The target is a bacterial protein containing a DUF1810 domain, and the binder is a 122-residue nanobody.

Target sequence: MEKFYSKEKQQKYSVIGIEFEEIPLQRFIAGHSGGIPLCSGYETALDEIRAGFKSSHWIWYIFPQLKGLTSDTVTEYYALDGRKEAEEFLNHEILGKRLAEISSALLGLENSDPVSVFGLVDAYKIRSCMTLFSEISDNDVFDRVLEKFCMGTKDEKTLEILR

Starting nanobody: QVQLVESGGGSVQPGESLRLSCQASGRLSDFMHMAWYRQAPGKQRELVARIWPGDITVYGDSAWGRFTISRDNTRNTVYLQMTSLNVEDTAVYYCNGEEFDESNIGTLLDYWGRGTQVTVSS

Modelled complex:
């Protein structure tokens, strides 16, 4: 069977008897719930960060990045479609709050080596994620993570997409 | 290799109901999410409904208030309960699912059924 990847685009859905909800963000809520096979939810991700070592799969829906940075299908499934969706994520009362919480947990680590915490590939995802949210948020936690783990160096590809 | 097989389509009159079924040949619990899509003649395929583990659901505008997606992991089956059908619901309905590739966690494996025809005519 040929693999066919259907690109997830921003979709508007309605919930019975309630105002339209941003449908693309449900993919993150599902990831946070801990029900996605082979992957872990938010509470496990937070525990692993506080322990100083990521040992299970959760990076894509906990620390999302902009669409267009990589070509792998899981990352692109969770990638945020531009500034607008990134702002929706940040302003979501669960997702945005949790992003700030787990980012703050990173600041509490004695270790400042992102490769030892995340591994090489995910360390790049952290820089991309923190770059994105440092550009659109008034919360300085994202800049502080960049300073601690990335020597203050931002992801230029993310900055280019945001312009 | 997983196969998705839709059933339950057919011809009905406006206002009637249908229940579509999609049976997976593998474990339904291995899927990251399942969905129903539809395609009417001359139109692009559109999302009808999607379901994630924990019964987190979303619906397309055309399905709002009339259709319900559900899953039964013991039967490896996803359902689409359709009520108050109208002629604009005439389409081929497709079951879709995606799962992680265990050998390469960065890859999603995308599965589609062959579709089942729903025809609503007076």
């Amino acid at each position: 069977m040929e693999k066919f990847y259907s690109k997830e685009k921003q979709q508007k859905y309605s919930v019975i008897g309630i105002e339209f909800e941003e449908i693309p963000l449900q993919r993150f809520i599902a990831g946070h719930s801990g029900g996605i096979p082979l992957c872990s939810g938010y509470e496990t991700a937070l525990d692993e960060i506080r322990a100083g070592f990521k040992s299970s799969h959760w990076i894509w829906y906990i620390f999302p990045q902009l669409k267009g940075l990589t070509s792998d299908t899981v990352t692109e499934y969770y990638a945020l479609d531009g500034r607008k969706e990134a702002e929706e994520f940040l302003n979501h009362e669960i997702l945005g709050k949790r992003l700030a919480e787990i980012s703050s947990a990173l600041l509490g680590l004695e270790n400042s080596d992102p490769v030892s915490v995340f591994g090489l590939v995910d360390a790049y995802k952290i820089r991309s994620c923190m770059t994105l949210f440092s550009e659109i948020s008034d919360n300085d936690v994202f800049d502080r993570v960049l300073e601690k783990f990335c020597m203050g160096t931002k992801d230029e590809k993310t900055l280019e997409i945001l312009r | 290799q997983v196969q998705l097989v839709e059933s339950g389509g057919g011809s009905v009159q406006p206002g009637e109901s249908l229940r579509l079924s999609c049976q997976a040949s593998g474990r339904l619990s291995d899927f990251m999410h399942m969905a129903w899509y539809r395609q009417a003649p001359g139109k692009q395929r559109e999302l009808v409904a999607r379901i994630w583990p924990g019964d987190i659901t979303v619906y397309g505008d055309s399905a709002w208030g009339r259709f319900t997606i559900s899953r039964d992991n013991t039967r490896n089956t996803v359902y689409l309960q359709m009520t108050s059908l109208n002629v604009e619901d005439t389409a081929v309905y497709y079951c879709n699912g995606e799962e992680f590739d265990e050998s390469n966690i960065g890859t999603l494996l995308d599965y589609w059924g062959r579709g089942t025809q729903v025809t609503v005519s007076s």

The site combines helices and loops. The target's Gln26, Arg27 and Ala30 lie on one helical stretch, Thr73, Val74 and Tyr77 on another, and Ile36 and Leu38 in a loop. Numbering runs sequentially along each chain, without an antibody scheme.

However believable they look, all structures and binding effects here are computed, not measured. Each variant edits the nanobody and is compared with the baseline, the best design so far.

## Variant 1: Tyr59

What does Y59D do in CDR2?

Prediction: It is inferior by the score. Neither tyrosine nor aspartate keeps steady contact with the target. The pose shifts, but the contacts do not explain the loss.

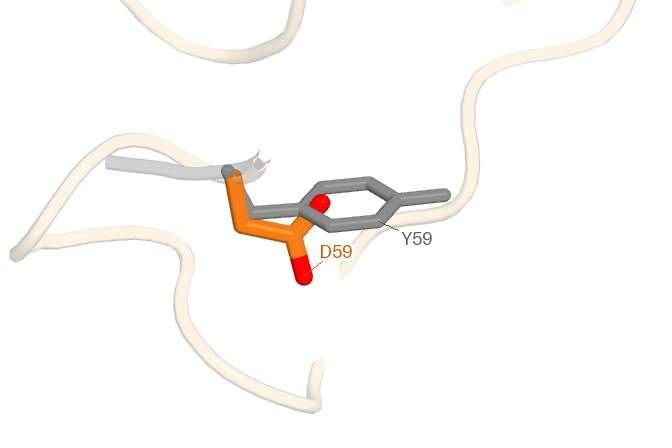
Y59D, with the old binder overlaid on the new pose: the old side chain is gray and the new orange, while target residues, blue elsewhere, are too distant to draw. Each close-up shows one of several predicted models, with close polar atoms joined by dashes; a bond that most other predictions lack is treated as absent in the text.

## Variant 2: Met32

How does M32L fare in CDR1?

Prediction: Predicted affinity rises, making this the baseline. Methionine packs against the target's Ile36, Tyr77 and Tyr78; leucine keeps Ile36 and Tyr77 in a shifted pose. Its less flexible side chain may suit this hydrophobic patch.

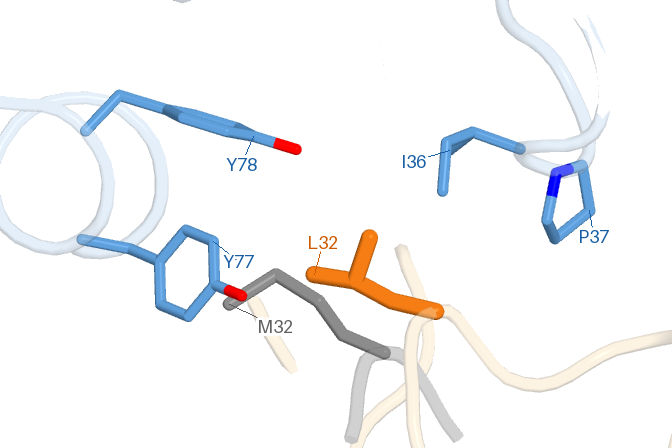
M32L beside target Ile36, Pro37, Tyr77 and Tyr78.

## Variant 3: Arg50

What follows from R50P in CDR2?

Prediction: The edit is predicted to be tolerated, without displacing the baseline. Arginine only grazes target Ile23, whereas proline rests on Pro24. As the pose moves, binder His33 gains a hydrogen bond to target Tyr77, with no net benefit.

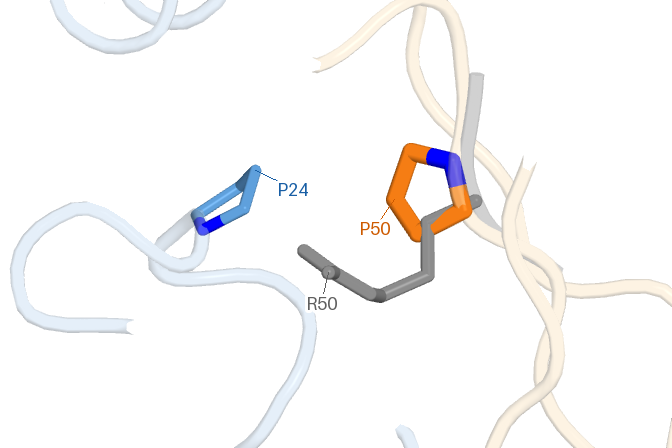
R50P near target Pro24, with the old binder overlaid on the new pose.

## Variant 4: Pro53

And P53K, further along CDR2?

Prediction: It is predicted to destabilize the complex severely. Proline sits against the target's Gly35 and Ile36, but the lysine variant cannot be placed reliably. A long, charged chain may fit poorly where a compact ring shapes the loop.

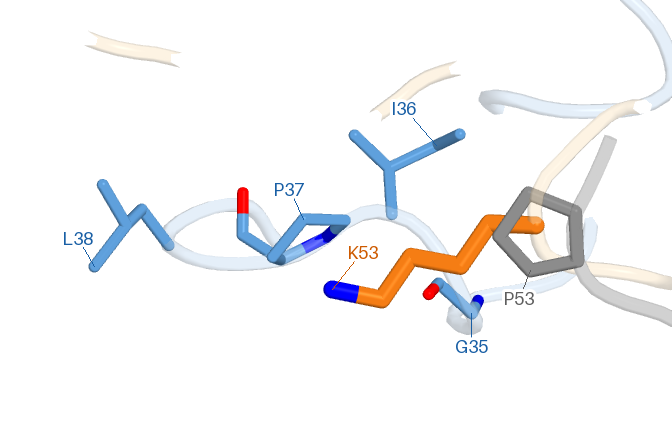
P53K overlaid on the earlier pose, beside target Gly35, Ile36, Pro37 and Leu38.

## Variant 5: Val58 and Gly106

What happens when V58R in CDR2 accompanies G106L in CDR3?

Prediction: Predicted affinity decreases. Arginine retains valine's packing on target Pro24 and Gln26. Leucine preserves glycine's backbone hydrogen bonds to target Thr73 and Val74 and adds packing on Trp60 and Asp72. The pose shifts, the added contacts do not explain the decline, and neither edit can be blamed alone.

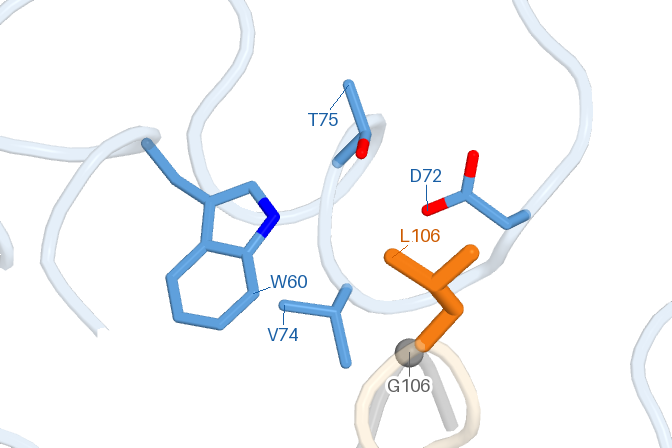
G106L among target Trp60, Asp72, Val74 and Thr75.

## Variant 6: Leu108

What is the effect of L108H in CDR3?

Prediction: This variant is far inferior by the score. Leucine packs against target Thr73, Val74 and Tyr77, while its backbone hydrogen-bonds to Thr73. With histidine, no trustworthy pose emerges, perhaps because a flat, polar ring suits this surface poorly.

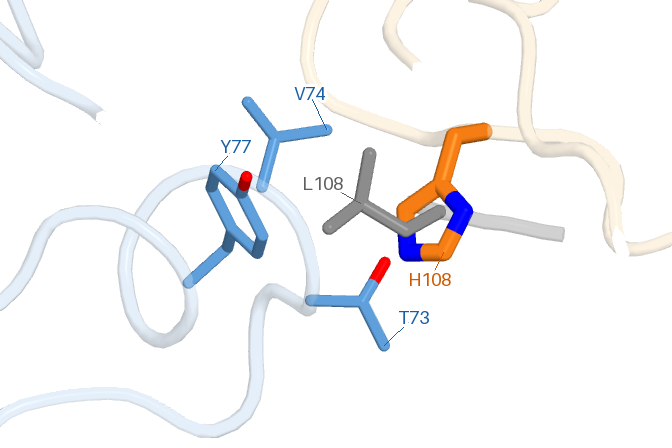
L108H beside target Thr73, Val74 and Tyr77.

## Variant 7: Phe100

Where does F100I take CDR3?

Prediction: Predicted affinity increases, so Ile100 joins Leu32 in the baseline. Phenylalanine contacts target Ile36, Cys39, Trp60 and Val74; isoleucine instead meets Leu38. Binder His33 also gains its hydrogen bond to target Tyr77. The smaller side chain may let its neighbours settle better, although that bond brings no net gain with R50P.

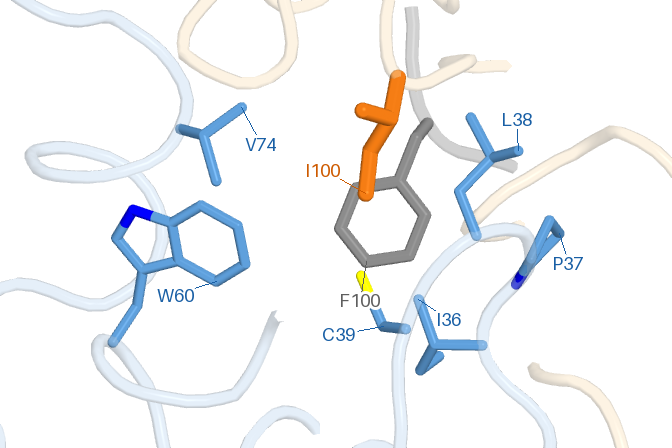
F100I among target Ile36, Leu38, Cys39, Trp60 and Val74.

## Variant 8: Trp52

How does the complex respond to W52F in CDR2?

Prediction: Predicted affinity falls sharply. Both rings pack on target Gln26, Arg27 and Ala30, but phenylalanine lacks the indole NH and loses the hydrogen bond to Tyr77. The pose shifts, suggesting that aromatic packing alone is insufficient.

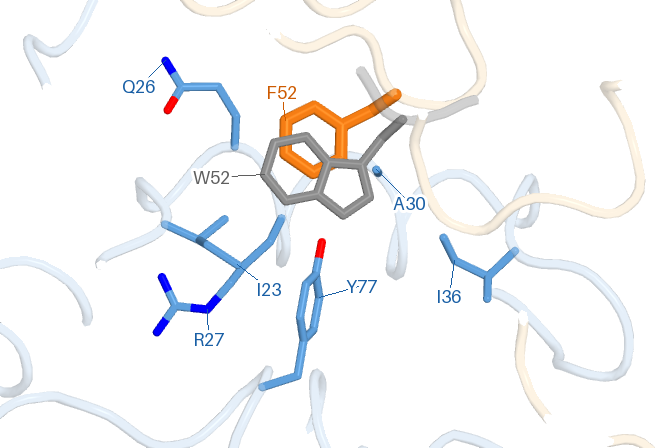
W52F beside target Gln26, Arg27, Ala30 and Tyr77.

## Variant 9: Gly54

What comes of G54D in CDR2?

Prediction: The edit is predicted to be damaging. Glycine has no stable target contact, and aspartate adds a hydrogen bond to target Ser33. However, the pose changes and binder His33 loses its bond to target Tyr77. The loop may need glycine's backbone freedom.

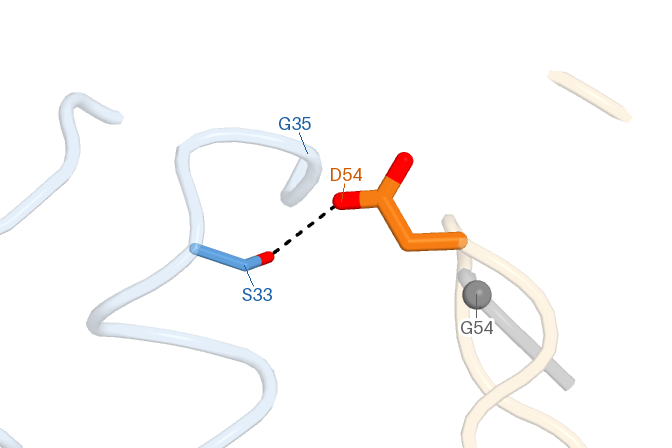
G54D near target Ser33 and Gly35.

## Variant 10: Tyr59 again

How does Y59D fare with Leu32 and Ile100 present?

Prediction: It is again inferior by the score. Tyrosine now brushes target Gln10, while aspartate makes no lasting contact. The pose shifts and binder His33 loses its bond to target Tyr77. Both results suggest that tyrosine supports the nanobody's own structure.

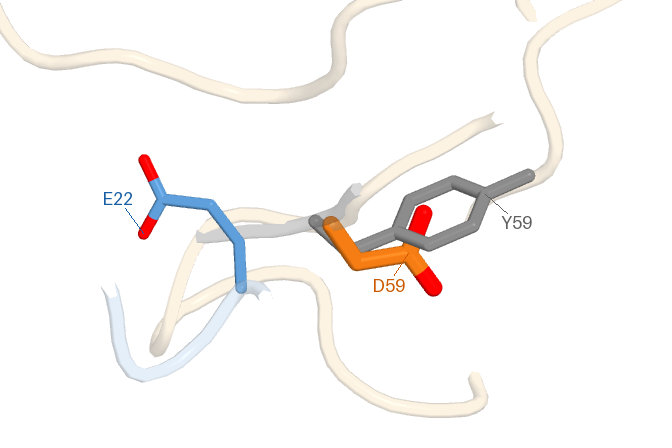
Y59D near target Glu22, with the old binder overlaid on the new pose.

## Variant 11: Glu98

What does E98L change in CDR3?

Prediction: Predicted affinity holds about level, and the baseline stands. Glutamate scarcely reaches target Tyr77, whereas leucine packs against it in a shifted pose. The added hydrophobic contact brings no clear advantage.

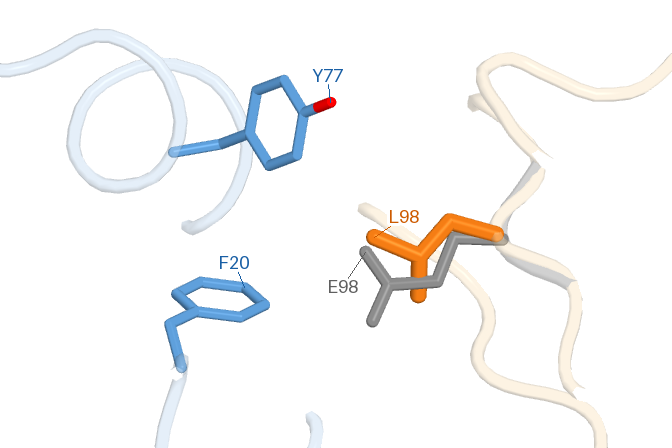
E98L near target Phe20 and Tyr77, with the old binder overlaid on the new pose.

## Variant 12: Gly54 again

What about G54P?

Prediction: Predicted affinity decreases. Where glycine has no steady partner, proline just grazes target Ser33. In the altered pose, binder His33 loses its bond to target Tyr77, and binder Pro53 leaves target Ile36. Two very different replacements thus point to a loop that prefers glycine.

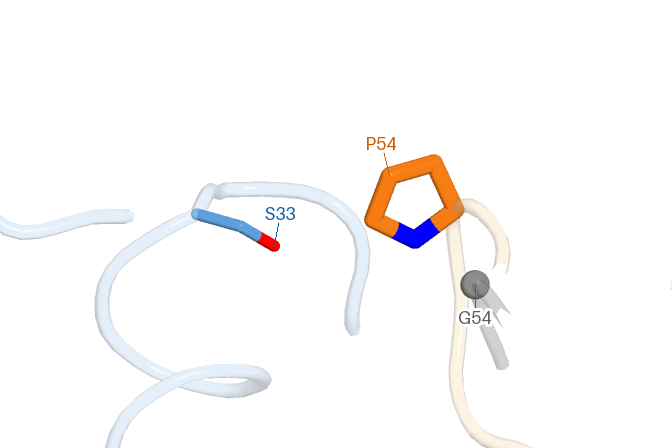
G54P beside target Ser33.

## Variant 13: Trp52 again

How does W52L compare with the baseline?

Prediction: It is predicted to be highly damaging. Leucine keeps target Arg27 but loses tryptophan's packing on Gln26 and Ala30 and its bond to Tyr77. As the pose moves, binder His33 also loses that bond and binder Val58 leaves target Gln26. Tryptophan's breadth and hydrogen bonding probably anchor this region.

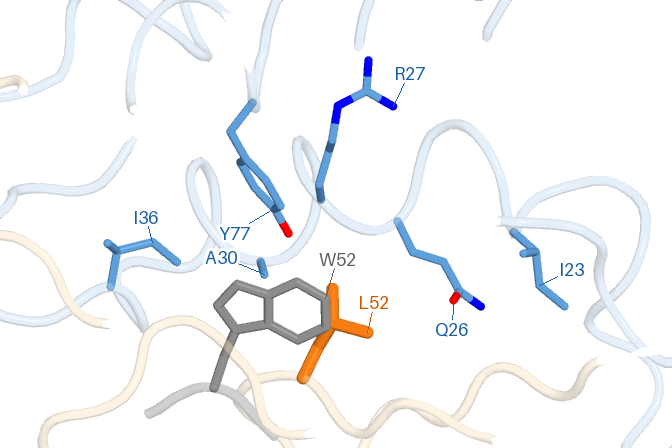
W52L beside target Gln26, Arg27, Ala30 and Tyr77.

## Variant 14: Leu108 again

What does L108V do?

Prediction: Predicted affinity falls steeply. Valine retains the backbone bond to target Thr73 and packing on Thr73 and Val74, but no longer reaches Tyr77. The pose shifts, and binder His33 loses its bond to that tyrosine. Together with the histidine result, this suggests that both reach and nonpolar shape matter.

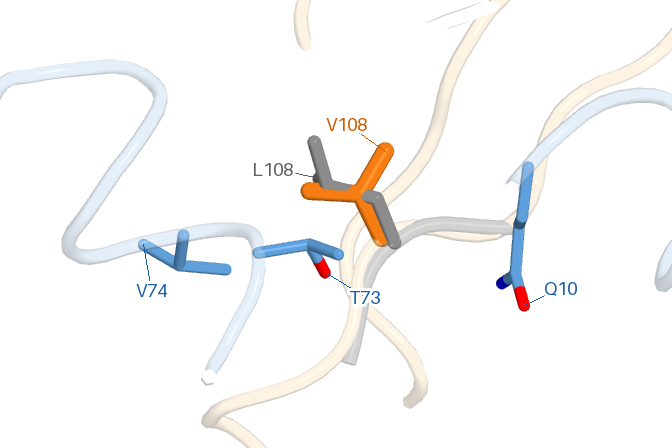
L108V near target Gln10, Thr73 and Val74, with the old binder overlaid on the new pose.

## Variant 15: Ile100 and Leu108

What if CDR3 takes I100D and L108Y together?

Prediction: The pair is predicted to destabilize the complex greatly. In the baseline, isoleucine contacts target Leu38, and leucine contacts Thr73, Val74 and Tyr77. The variant has no dependable pose. Charge against a hydrophobic patch, a bulky ring, or both could be responsible.

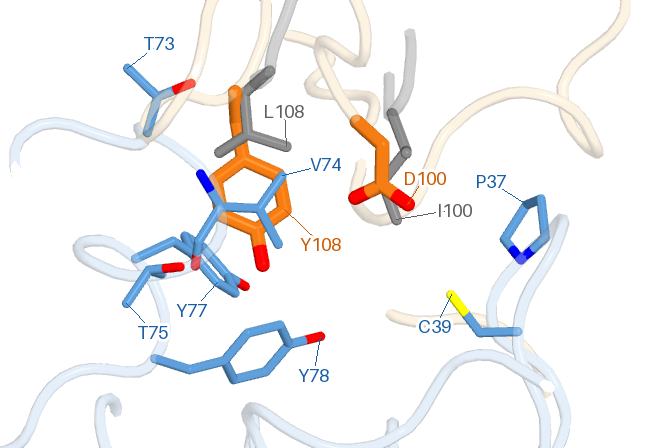
I100D and L108Y overlaid on the earlier pose, near target Pro37, Cys39, Thr73, Val74 and Tyr77.

## Variant 16: His33 and Gly106

How do H33D in CDR1 and G106E in CDR3 fare together?

Prediction: The pair is predicted to be advantageous and enters the baseline. Aspartate preserves histidine's packing and hydrogen bond with target Tyr77. In a shifted pose, glutamate keeps glycine's backbone bonds to target Thr73 and Val74. It adds packing on Trp60 and Asp72, hydrogen bonds to Trp60 and Thr75, and a salt bridge to Lys125. These may outweigh repulsion from the target's nearby Asp72 and Asp122, but neither edit is tested alone.

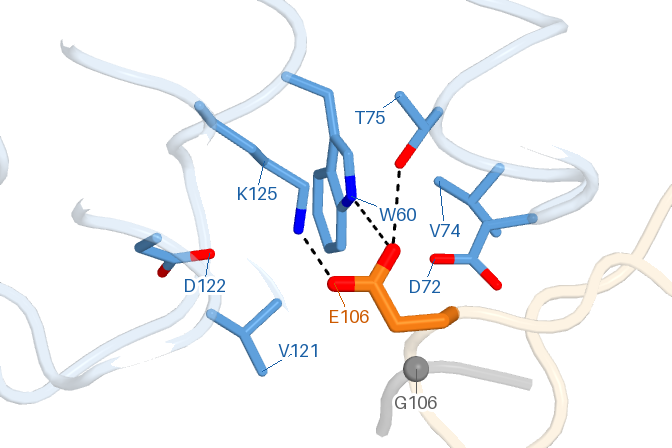
G106E among target Trp60, Asp72, Thr75, Asp122 and Lys125.

## Variant 17: Asp30

What is the effect of D30T in CDR1?

Prediction: The score is essentially unchanged, so Asp30 stays. Both side chains only skim target Pro37, and although the pose shifts, the charge at this peripheral position seems to matter little.

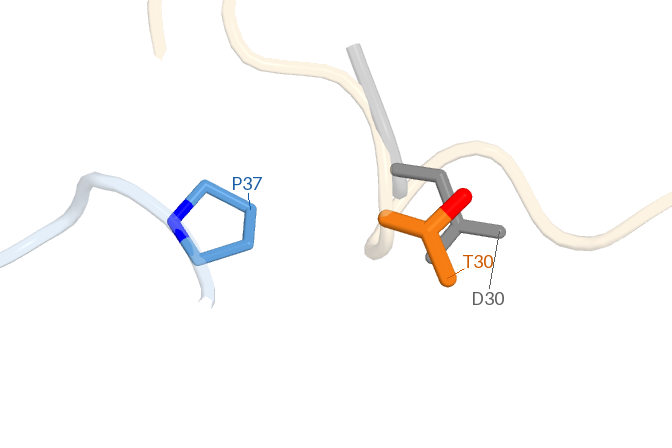
D30T beside target Pro37.

## What this target wants

The best design carries M32L, H33D, F100I and G106E. It is far superior to the start by the score, and its interface is modelled with confidence.

Final nanobody: QVQLVESGGGSVQPGESLRLSCQASGRLSDFLDMAWYRQAPGKQRELVARIWPGDITVYGDSAWGRFTISRDNTRNTVYLQMTSLNVEDTAVYYCNGEEIDESNIETLLDYWGRGTQVTVSS

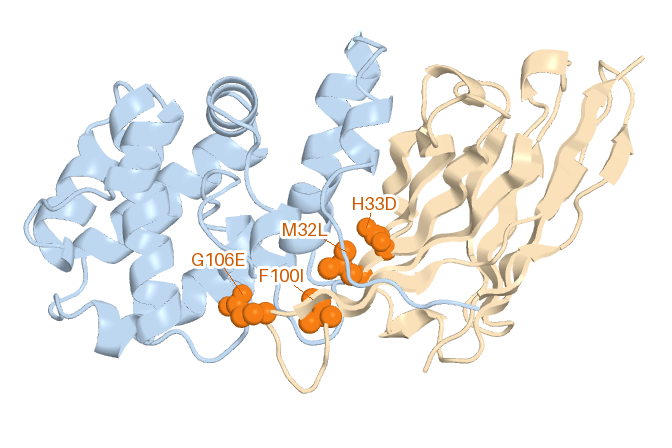
The final complex, with the target pale blue, the binder pale orange and the changed side chains as orange spheres.

The predictions favor a binder that surrounds the target's Tyr77, with hydrogen bonds from Trp52 and Asp33 and packing from Leu32 and Leu108. Position 52 calls for tryptophan's broad ring and hydrogen-bond donor, and position 108 for leucine's reach and shape. Compact Pro53 suits the target's Gly35 and Ile36, while Ile100 supplies aliphatic packing on its Leu38 and Val74. Glutamate at 106, favored in combination with Asp33, keeps the backbone bonds to target Thr73 and Val74 while reaching Lys125.

The predictions argue against shrinking Trp52, putting histidine or valine at 108, or placing lysine at 53. They also favor keeping Gly54 and Tyr59, although neither makes much contact with the target.